Our target is a DUF190 domain-containing protein, and this is the sequence we work with: MKQSGIGRLLRIFVDENDRWYGQPLYTAIVEALRRNGAAGATVFRSVEGFGAHRELHQAHIFSLMPNLPILIEVVDSEERIDALVPLIEEMVSEGLVTLERVEFFRYSREPG

Our starting binder is an antibody Fv, a pair of heavy and light variable domains: VH: QVQLVQSGAEVKKPGASVKVSCKAFGYNLIILVIHWVRQAPGQGLEWVGWIPLFNGNTNYAQKFQGRVTMTRDTSISTAYMELSRLRSDDTAVYYCARPVYDPAAGGRKYYWGQGTMVTVSS VL: DIQMTQSPSSVSASVGDRVTIACRASQSVSNYFNWYQQRPGKAPQLLIYAASTLHSGVPSRFSGSGSGTDFTLTINSLQPEDFATYYCQQDKNFILTFGGGTKLEIK

Modelled complex:
Amino acid sequence: MKQSGIGRLLRIFVDENDRWYGQPLYTAIVEALRRNGAAGATVFRSVEGFGAHRELHQAHIFSLMPNLPILIEVVDSEERIDALVPLIEEMVSEGLVTLERVEFFRYSREPG
Amino acid sequence: QVQLVQSGAEVKKPGASVKVSCKAFGYNLIILVIHWVRQAPGQGLEWVGWIPLFNGNTNYAQKFQGRVTMTRDTSISTAYMELSRLRSDDTAVYYCARPVYDPAAGGRKYYWGQGTMVTVSS
Amino acid sequence: DIQMTQSPSSVSASVGDRVTIACRASQSVSNYFNWYQQRPGKAPQLLIYAASTLHSGVPSRFSGSGSGTDFTLTINSLQPEDFATYYCQQDKNFILTFGGGTKLEIK
């Protein structure tokens, strides 16, 4: 079964060491996305990068415990992404969230 | 519309346990977190702990460590606080409270339950 | 641990007066800072959140100011219903810490 449409690509940039109620923020975001019915989410851990505090990030790179950027990507319909953005804004007090328009094609074995 | 409804008043003897419930209404978000706060008669507000409903990983104030247990049932959006080995100075109104983040203001506001009076007397 | 010091502990004032209540955090809480009003026998009611944002339905005679460590609640032109106890609260570290309260009494 093939579904197609115009959707949105949601990208969420947070730091690896950010916390939310005792757990890594990126883990909490993925769980929140999953429980709110996102079609899927992919988490990318960077091998190098910097955020809004460039000087602070380079200090971590020179230490044994770097605080690398984490990227979370979600592709879904406009309606689904628009419903998810307020949730993400509630959890992300410092970071970057971007939205892009995409054409998507979803493939499944079950007719939907 | 955000609403928290707590279980009714309890009267207990010293040494017993009490379990208070807090049911959340009007929430569509999975990231619900319930705080528990108590207030003894004529006293200020004292934080007891929190529990996120989605993972159940609690954090308790040091004063209550070892006597408080917080649990939840995600299927009915309900949190529980159990306090054991009750003493007379545990007599208080126990509140649950739920944060809601406002990104425009950059802060969290709290919605409170109506409170549950727990009286511990011999 | 963040500690909240609220002053004064009580205030006597008359209807129409202006009252200022102060709260100091032991370390910066940014604007993760709220004010509550509590009448006897009632749950605390949110007045101000994010340091200065009035909650829905709160009269404009209430205002909050400050950021970081020093916060102020101001009540302009006191009304009879304003005689209550007021609490400050922070939640920057996901822990709720309250000030000791300020009881506002009619003179």
């Amino acid at each position: 079964m093939k579904q197609s449409g115009i959707g949105r690509l949601l990208r969420i940039f947070v730091d690896e060491n950010d916390r939310w109620y005792g757990q890594p923020l990126y883990t909490a975001i993925v769980e929140a996305l999953r429980r709110n019915g996102a079609a899927g989410a992919t988490v990318f851990r960077s091998v190098e990068g910097f955020g809004a505090h460039r000087e602070l990030h380079q200090a971590h790179i020179f230490s044994l415990m770097p605080n690398l950027p984490i990227l979370i990507e979600v592709v879904d319909s406009e309606e689904r992404i628009d419903a998810l953005v307020p949730l993400i804004e509630e959890m992300v007090s410092e970071g970057l969230v971007t939205l892009e328009r995409v054409e998507f094609f979803r493939y499944s074995r079950e007719p939907g | 519309q955000v609403q928290l409804v707590q279980s009714g008043a309890e009267v207990k003897k010293p040494g017993a346990s009490v379990k208070v419930s807090c049911k959340a209404f009007g929430y569509n978000l999975i990231i619900l977190v319930i705080h528990w706060v108590r207030q003894a008669p004529g006293q200020g507000l004292e934080w007891v702990g929190w529990i996120p409903l989605f993972n159940g990983n609690t954090n308790y104030a040091q004063k209550f460590q070892g006597r408080v247990t917080m649990t939840r049932d995600t299927s009915i959006s309900t949190a529980y606080m159990e306090l054991s080995r009750l003493r007379s100075d545990d007599t208080a109104v126990y509140y649950c409270a739920r944060p809601v983040y406002d990104p425009a203001a950059g802060g969290r506001k709290y919605y409170w339950g109506q409170g549950t009076m727990v009286t511990v007397s011999s | 641990d963040i500690q909240m010091t609220q002053s004064p502990s009580s205030v006597s004032a008359s209807v129409g007066d202006r009252v200022t209540i102060a709260c100091r955090a032991s370390q910066s809480v940014s604007n993760y800072f709220n004010w509550y009003q509590q009448r006897p026998g009632k749950a605390p009611q949110l007045l101000i959140y994010a340091a200065s944002t009035l909650h829905s339905g709160v009269p404009s005679r209430f205002s909050g100011s400050g950021s970081g460590t020093d916060f102020t609640l101001t009540i302009n032109s006191l009304q009879p219903e304003d005689f209550a106890t007021y609490y400050c609260q922070q939640d920057k570290n996901f822990i709720l810490t309250f000030g000791g309260g300020t009881k506002l009494e009619i003179k």

The site combines helices and loops. The target's helices contribute Ala28, Glu31, Ala32, Arg35 and Asn36, along with Pro86, Leu87 and Glu89 to Met91. Its loops supply Arg19 to Gln23, including the aromatic pair Trp20 and Tyr21, as well as Val92 and Ser93. Target residues carry no prefix, while antibody residues are marked H: for heavy or L: for light and numbered sequentially along each chain. All the structures and binding effects here are computed predictions, not experimental results.

We begin with H:Val33→Gln, in CDR-H1, and it is predicted to be very harmful. Valine rests against Trp20 and Tyr21, whereas with glutamine the antibody cannot be placed reliably on the target. A longer, polar side chain probably fits poorly against those rings. The starting sequence remains our working design, the one each new mutation is made in and compared with.

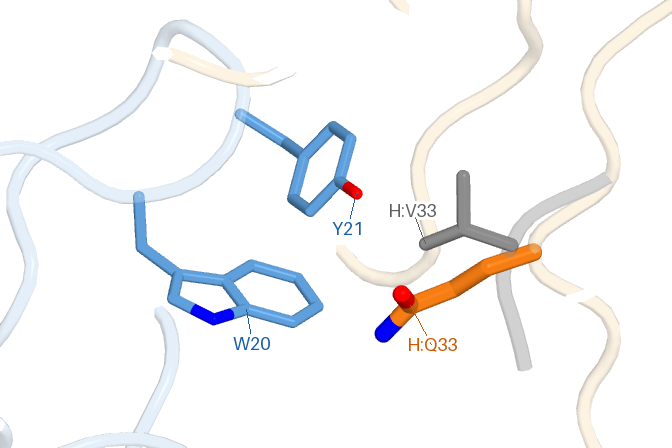
H:Val33→Gln is overlaid on the earlier design's pose, with the old side chain in gray, the new one in orange, and the target's Trp20 and Tyr21 in blue. Dashes in these pictures mark polar contacts in a single prediction; only those that persist from model to model count as bonds in the text.

In CDR-H2, H:Leu53→Phe is computed to be favorable. Neither side chain makes a steady contact with the target, so direct contacts do not explain the gain. The neighboring H:Phe54 does pick up Ala28, which may mean that the loop settles a little differently. We carry H:Phe53 forward in the working design.

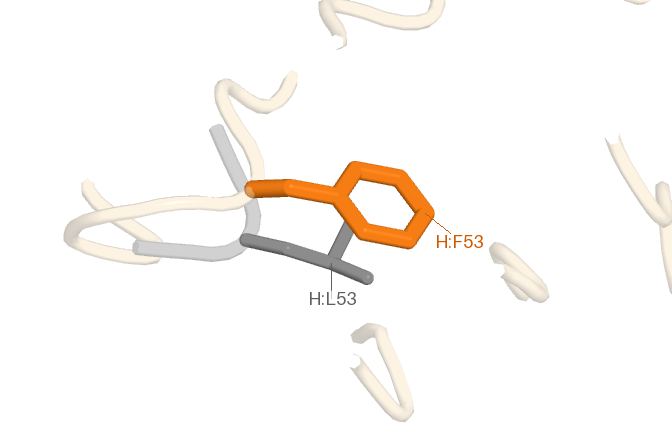
H:Leu53→Phe is shown with no target residue near enough to be drawn.

Back in CDR-H1, H:Ile30→Ala is predicted to be harmless, with no clear benefit. Isoleucine lies against Arg35, and alanine touches both Arg35 and Ala32. Elsewhere, H:Asn28 gains a hydrogen bond to Asn36, while H:Phe54 loses its packing with Ala28, Glu31 and Arg35. These shifts may roughly cancel, and we keep the isoleucine.

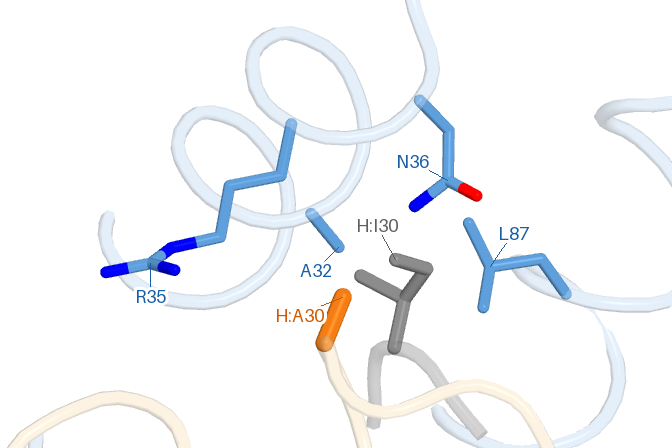
H:Ile30→Ala appears with the target's Ala32, Arg35, Asn36 and Leu87.

The next design carries H:Tyr101→His, in CDR-H3, and its computed effect is neutral. Tyrosine packs against Glu90 and Ser93 and hydrogen-bonds to the Ser93 backbone. Histidine keeps the packing but bonds instead to the Glu89 backbone and, through its own backbone, to Glu90. One polar ring seems able to stand in for the other, and the working design is unchanged.

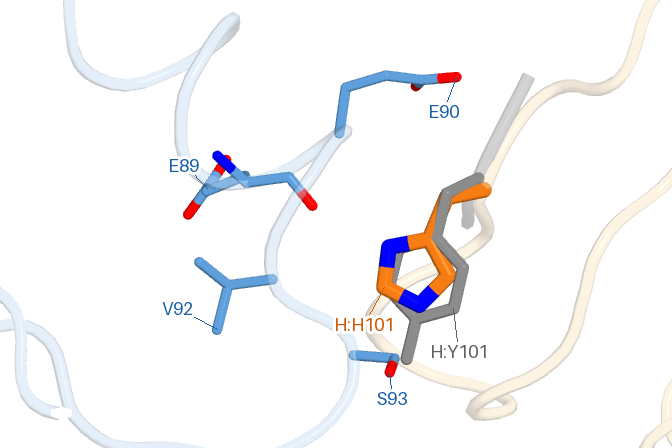
H:Tyr101→His is drawn beside the target's Glu89, Glu90, Val92 and Ser93.

For H:Phe54→Asp, in CDR-H2, the prediction is unfavorable. Phenylalanine nestles among Trp20, Gln23, Ala28, Glu31 and Arg35. Aspartate gives up all that packing and retains only the hydrogen bond from its backbone to Arg35. Although H:Asn55 gains a hydrogen bond to Gln23, the lost nonpolar surface probably matters more, and a negative charge near Glu31 may add to the cost. We set this design aside.

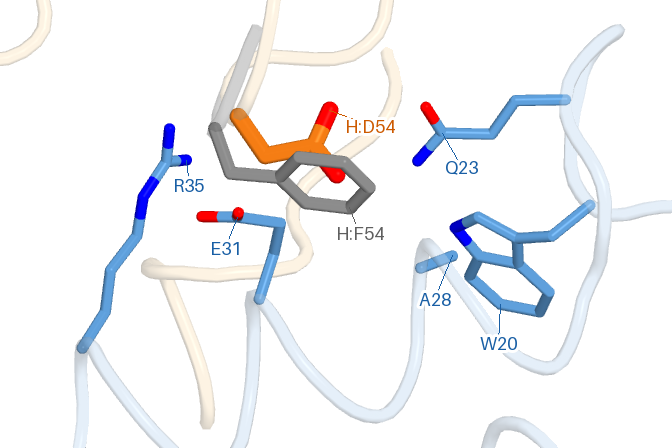
H:Phe54→Asp is shown among the target's Trp20, Gln23, Ala28, Glu31 and Arg35.

Over on the light chain, L:Tyr32→Trp in CDR-L1 is predicted to be helpful. Tyrosine forms a hydrogen bond with Ser93, and tryptophan leans against that same serine instead. A plausible reading is that the broad indole ring gains more by covering this loop than the hydrogen bond provides, since water competes for such bonds. L:Trp32 joins H:Phe53 in the working design.

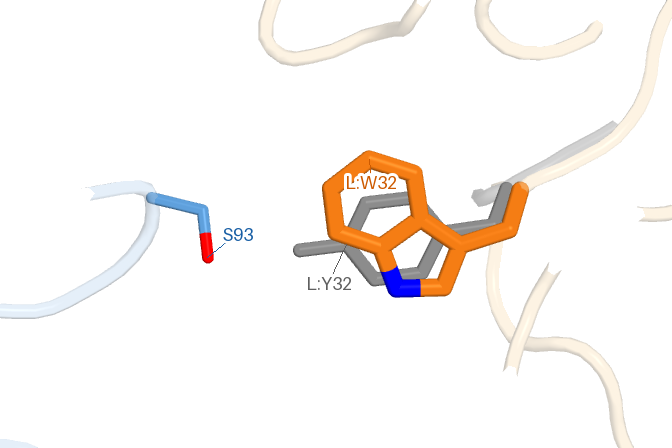
L:Tyr32→Trp appears next to the target's Ser93.

In CDR-L3, L:Phe94→Tyr makes essentially no difference to predicted binding. Phenylalanine contacts Arg19, Trp20 and Tyr21. Tyrosine stays against the aromatic pair and exchanges the packing with Arg19 for a hydrogen bond to its backbone. The ring they share is probably what counts, and we stay with phenylalanine.

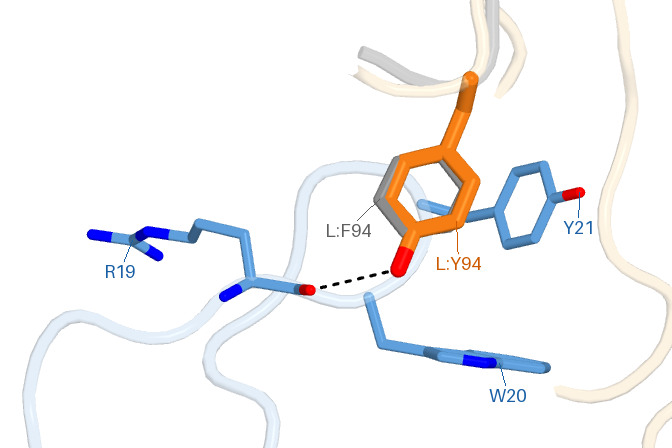
L:Phe94→Tyr is drawn with the target's Arg19, Trp20 and Tyr21.

Now take H:Ile31→Thr, in CDR-H1, which is computed to be strongly unfavorable. Isoleucine sits among Trp20, Leu87, Glu90 and Met91, a largely hydrophobic patch. Threonine still reaches Trp20, Leu87 and Met91 but loses Glu90. H:Asn28 also loses its hydrogen bond to Glu90, while H:Ile30 picks up Leu87. So much packing survives that the large penalty may come from the chemistry itself: a smaller side chain that brings a hydroxyl into greasy surroundings. Isoleucine stays.

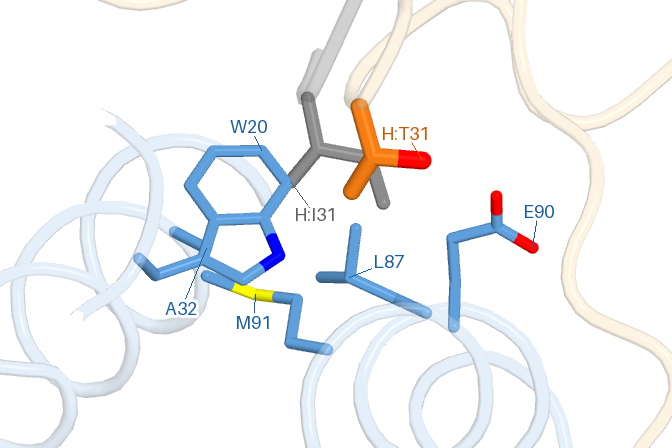
H:Ile31→Thr is shown with the target's Trp20, Ala32, Leu87, Glu90 and Met91.

H:Tyr101→Gly removes a CDR-H3 side chain altogether, and is predicted to be harmless. The packing against Glu90 and Ser93 gives way to a hydrogen bond between the backbones of the glycine and Glu90. Elsewhere, H:His35 and H:Pro99 gain packing with Tyr21, and H:Ile30 trades Asn36 for Ala32, while H:Asn28 loses its bond to Glu90 and H:Phe54 loses Ala28. The interface apparently adjusts to the missing ring, but with nothing gained overall we keep tyrosine.

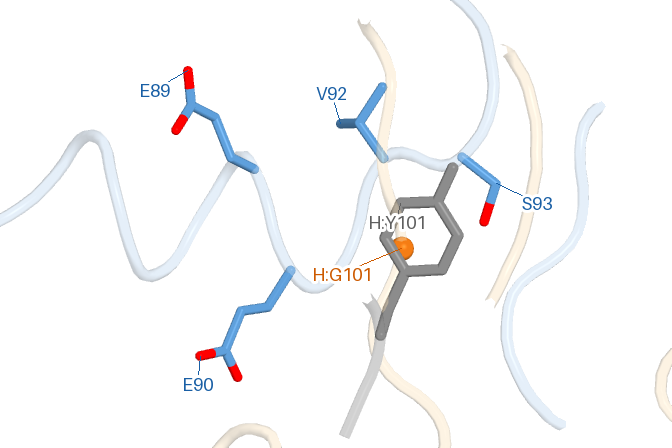
H:Tyr101→Gly appears beside the target's Glu89, Glu90, Val92 and Ser93.

Returning to CDR-H2, we have H:Phe54→His, a mutation predicted to be very harmful. In the working design, phenylalanine contacts Trp20, Ala28, Glu31 and Arg35, and its backbone bonds to Arg35. With histidine there is no trustworthy model of the complex to inspect. Taken with aspartate, this suggests that the position needs hydrophobic character and that a ring alone is not enough. The mutation is not kept.

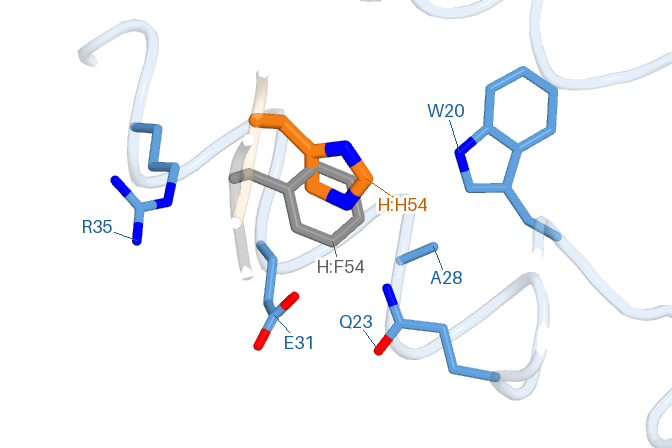
H:Phe54→His is drawn among the target's Trp20, Gln23, Ala28, Glu31 and Arg35.

H:Val33→Ile adds a single carbon in CDR-H1, and the computed effect is strongly unfavorable. Where valine fits against Trp20 and Tyr21, isoleucine leaves the antibody's placement uncertain. Both are hydrophobic and branched, so polarity is an unlikely cause. Isoleucine and glutamine are both larger than valine, which points to a shortage of room. We keep valine.

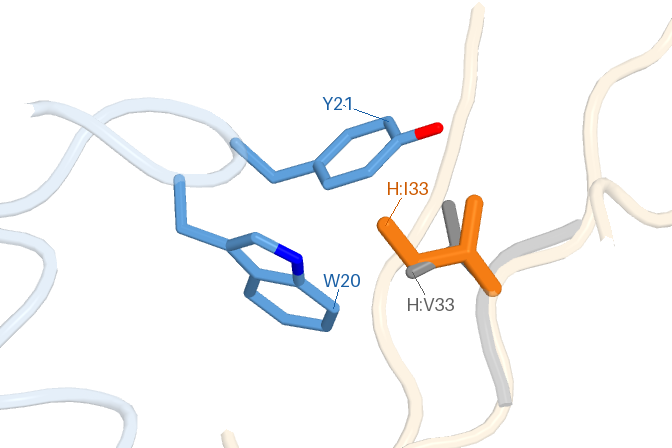
H:Val33→Ile is overlaid on the earlier design's pose, beside the target's Trp20 and Tyr21.

Next comes H:Phe54→Leu, in CDR-H2, and it is computed to be favorable. Leucine preserves the contacts with Trp20, Ala28 and Glu31 and the backbone hydrogen bond to Arg35, but packs against Ala32 in place of Arg35. Around it, H:Pro52 gains contact with Tyr21, H:His35 loses its hydrogen bond to Tyr21, and the framework residue H:Arg72 comes close to Arg35, a potentially repulsive pairing. A compact, branched hydrocarbon may suit the helix's small alanines well enough to outweigh those costs. H:Leu54 enters the working design.

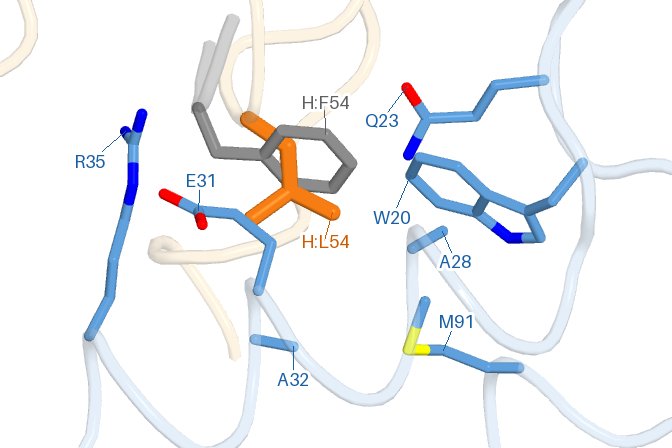
H:Phe54→Leu is shown with the target's Trp20, Gln23, Ala28, Glu31, Ala32, Arg35 and Met91.

H:Val33→Met puts a flexible, unbranched side chain into CDR-H1, and is predicted to be very harmful. In place of valine's fit against Trp20 and Tyr21, we again get no dependable bound arrangement. Flexibility does not seem to make up for extra size, so valine remains.

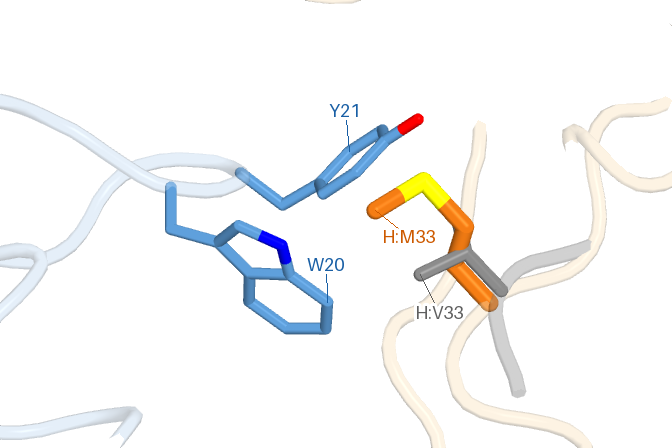
H:Val33→Met is overlaid on the earlier design's pose, with the target's Trp20 and Tyr21.

With H:Tyr101→Ser, in CDR-H3, predicted binding stays about the same. Serine gives up tyrosine's contacts with Ser93 but still packs against Glu90, and forms hydrogen bonds with that residue's side chain and backbone. H:His35 regains its bond to Tyr21 and H:Pro103 touches Glu89, while H:Asn28 loses its bond to Glu90. The exchange looks about even, and we retain tyrosine.

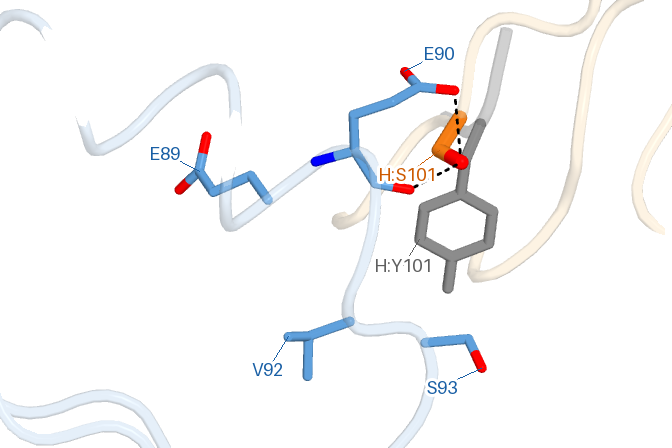
H:Tyr101→Ser appears with the target's Glu89, Glu90, Val92 and Ser93.

The best design of the series therefore combines H:Leu53→Phe, H:Phe54→Leu and L:Tyr32→Trp, and together they are computed to be strongly favorable relative to the start. Here is its sequence: VH: QVQLVQSGAEVKKPGASVKVSCKAFGYNLIILVIHWVRQAPGQGLEWVGWIPFLNGNTNYAQKFQGRVTMTRDTSISTAYMELSRLRSDDTAVYYCARPVYDPAAGGRKYYWGQGTMVTVSS VL: DIQMTQSPSSVSASVGDRVTIACRASQSVSNWFNWYQQRPGKAPQLLIYAASTLHSGVPSRFSGSGSGTDFTLTINSLQPEDFATYYCQQDKNFILTFGGGTKLEIK

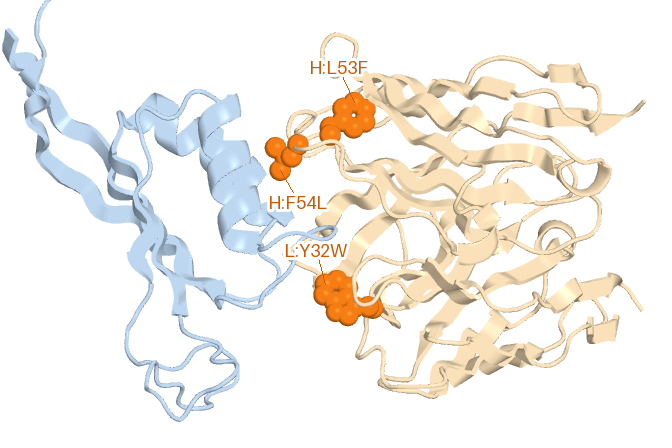
The whole final complex is shown with the target in pale blue, the binder in pale orange, and the side chains that differ from the start as orange spheres.

So what does this target want from a binder? The predictions favor closely fitted hydrophobic side chains around Trp20 and Tyr21. That means a small valine at H:33 against both rings, isoleucine at H:31 reaching across to Leu87 and Met91, and leucine in preference to phenylalanine at H:54, against Ala28 and Ala32. H:Trp50 also lies against Tyr21, as does L:94, where phenylalanine and tyrosine serve about equally.

Beyond that core, the predictions favor tryptophan at L:32, against Ser93, and phenylalanine at H:53, whose benefit may be indirect. The final model also has polar links from H:Asn28 and H:Arg98 to Glu90 and from H:Asn55 to Gln23, though no mutation here tests them. There is latitude at H:30, which accepts alanine, and at H:101, which accepts histidine, glycine or serine. What the predictions tell us to avoid is extra bulk at H:33, a smaller polar side chain at H:31, and a polar or charged one at H:54.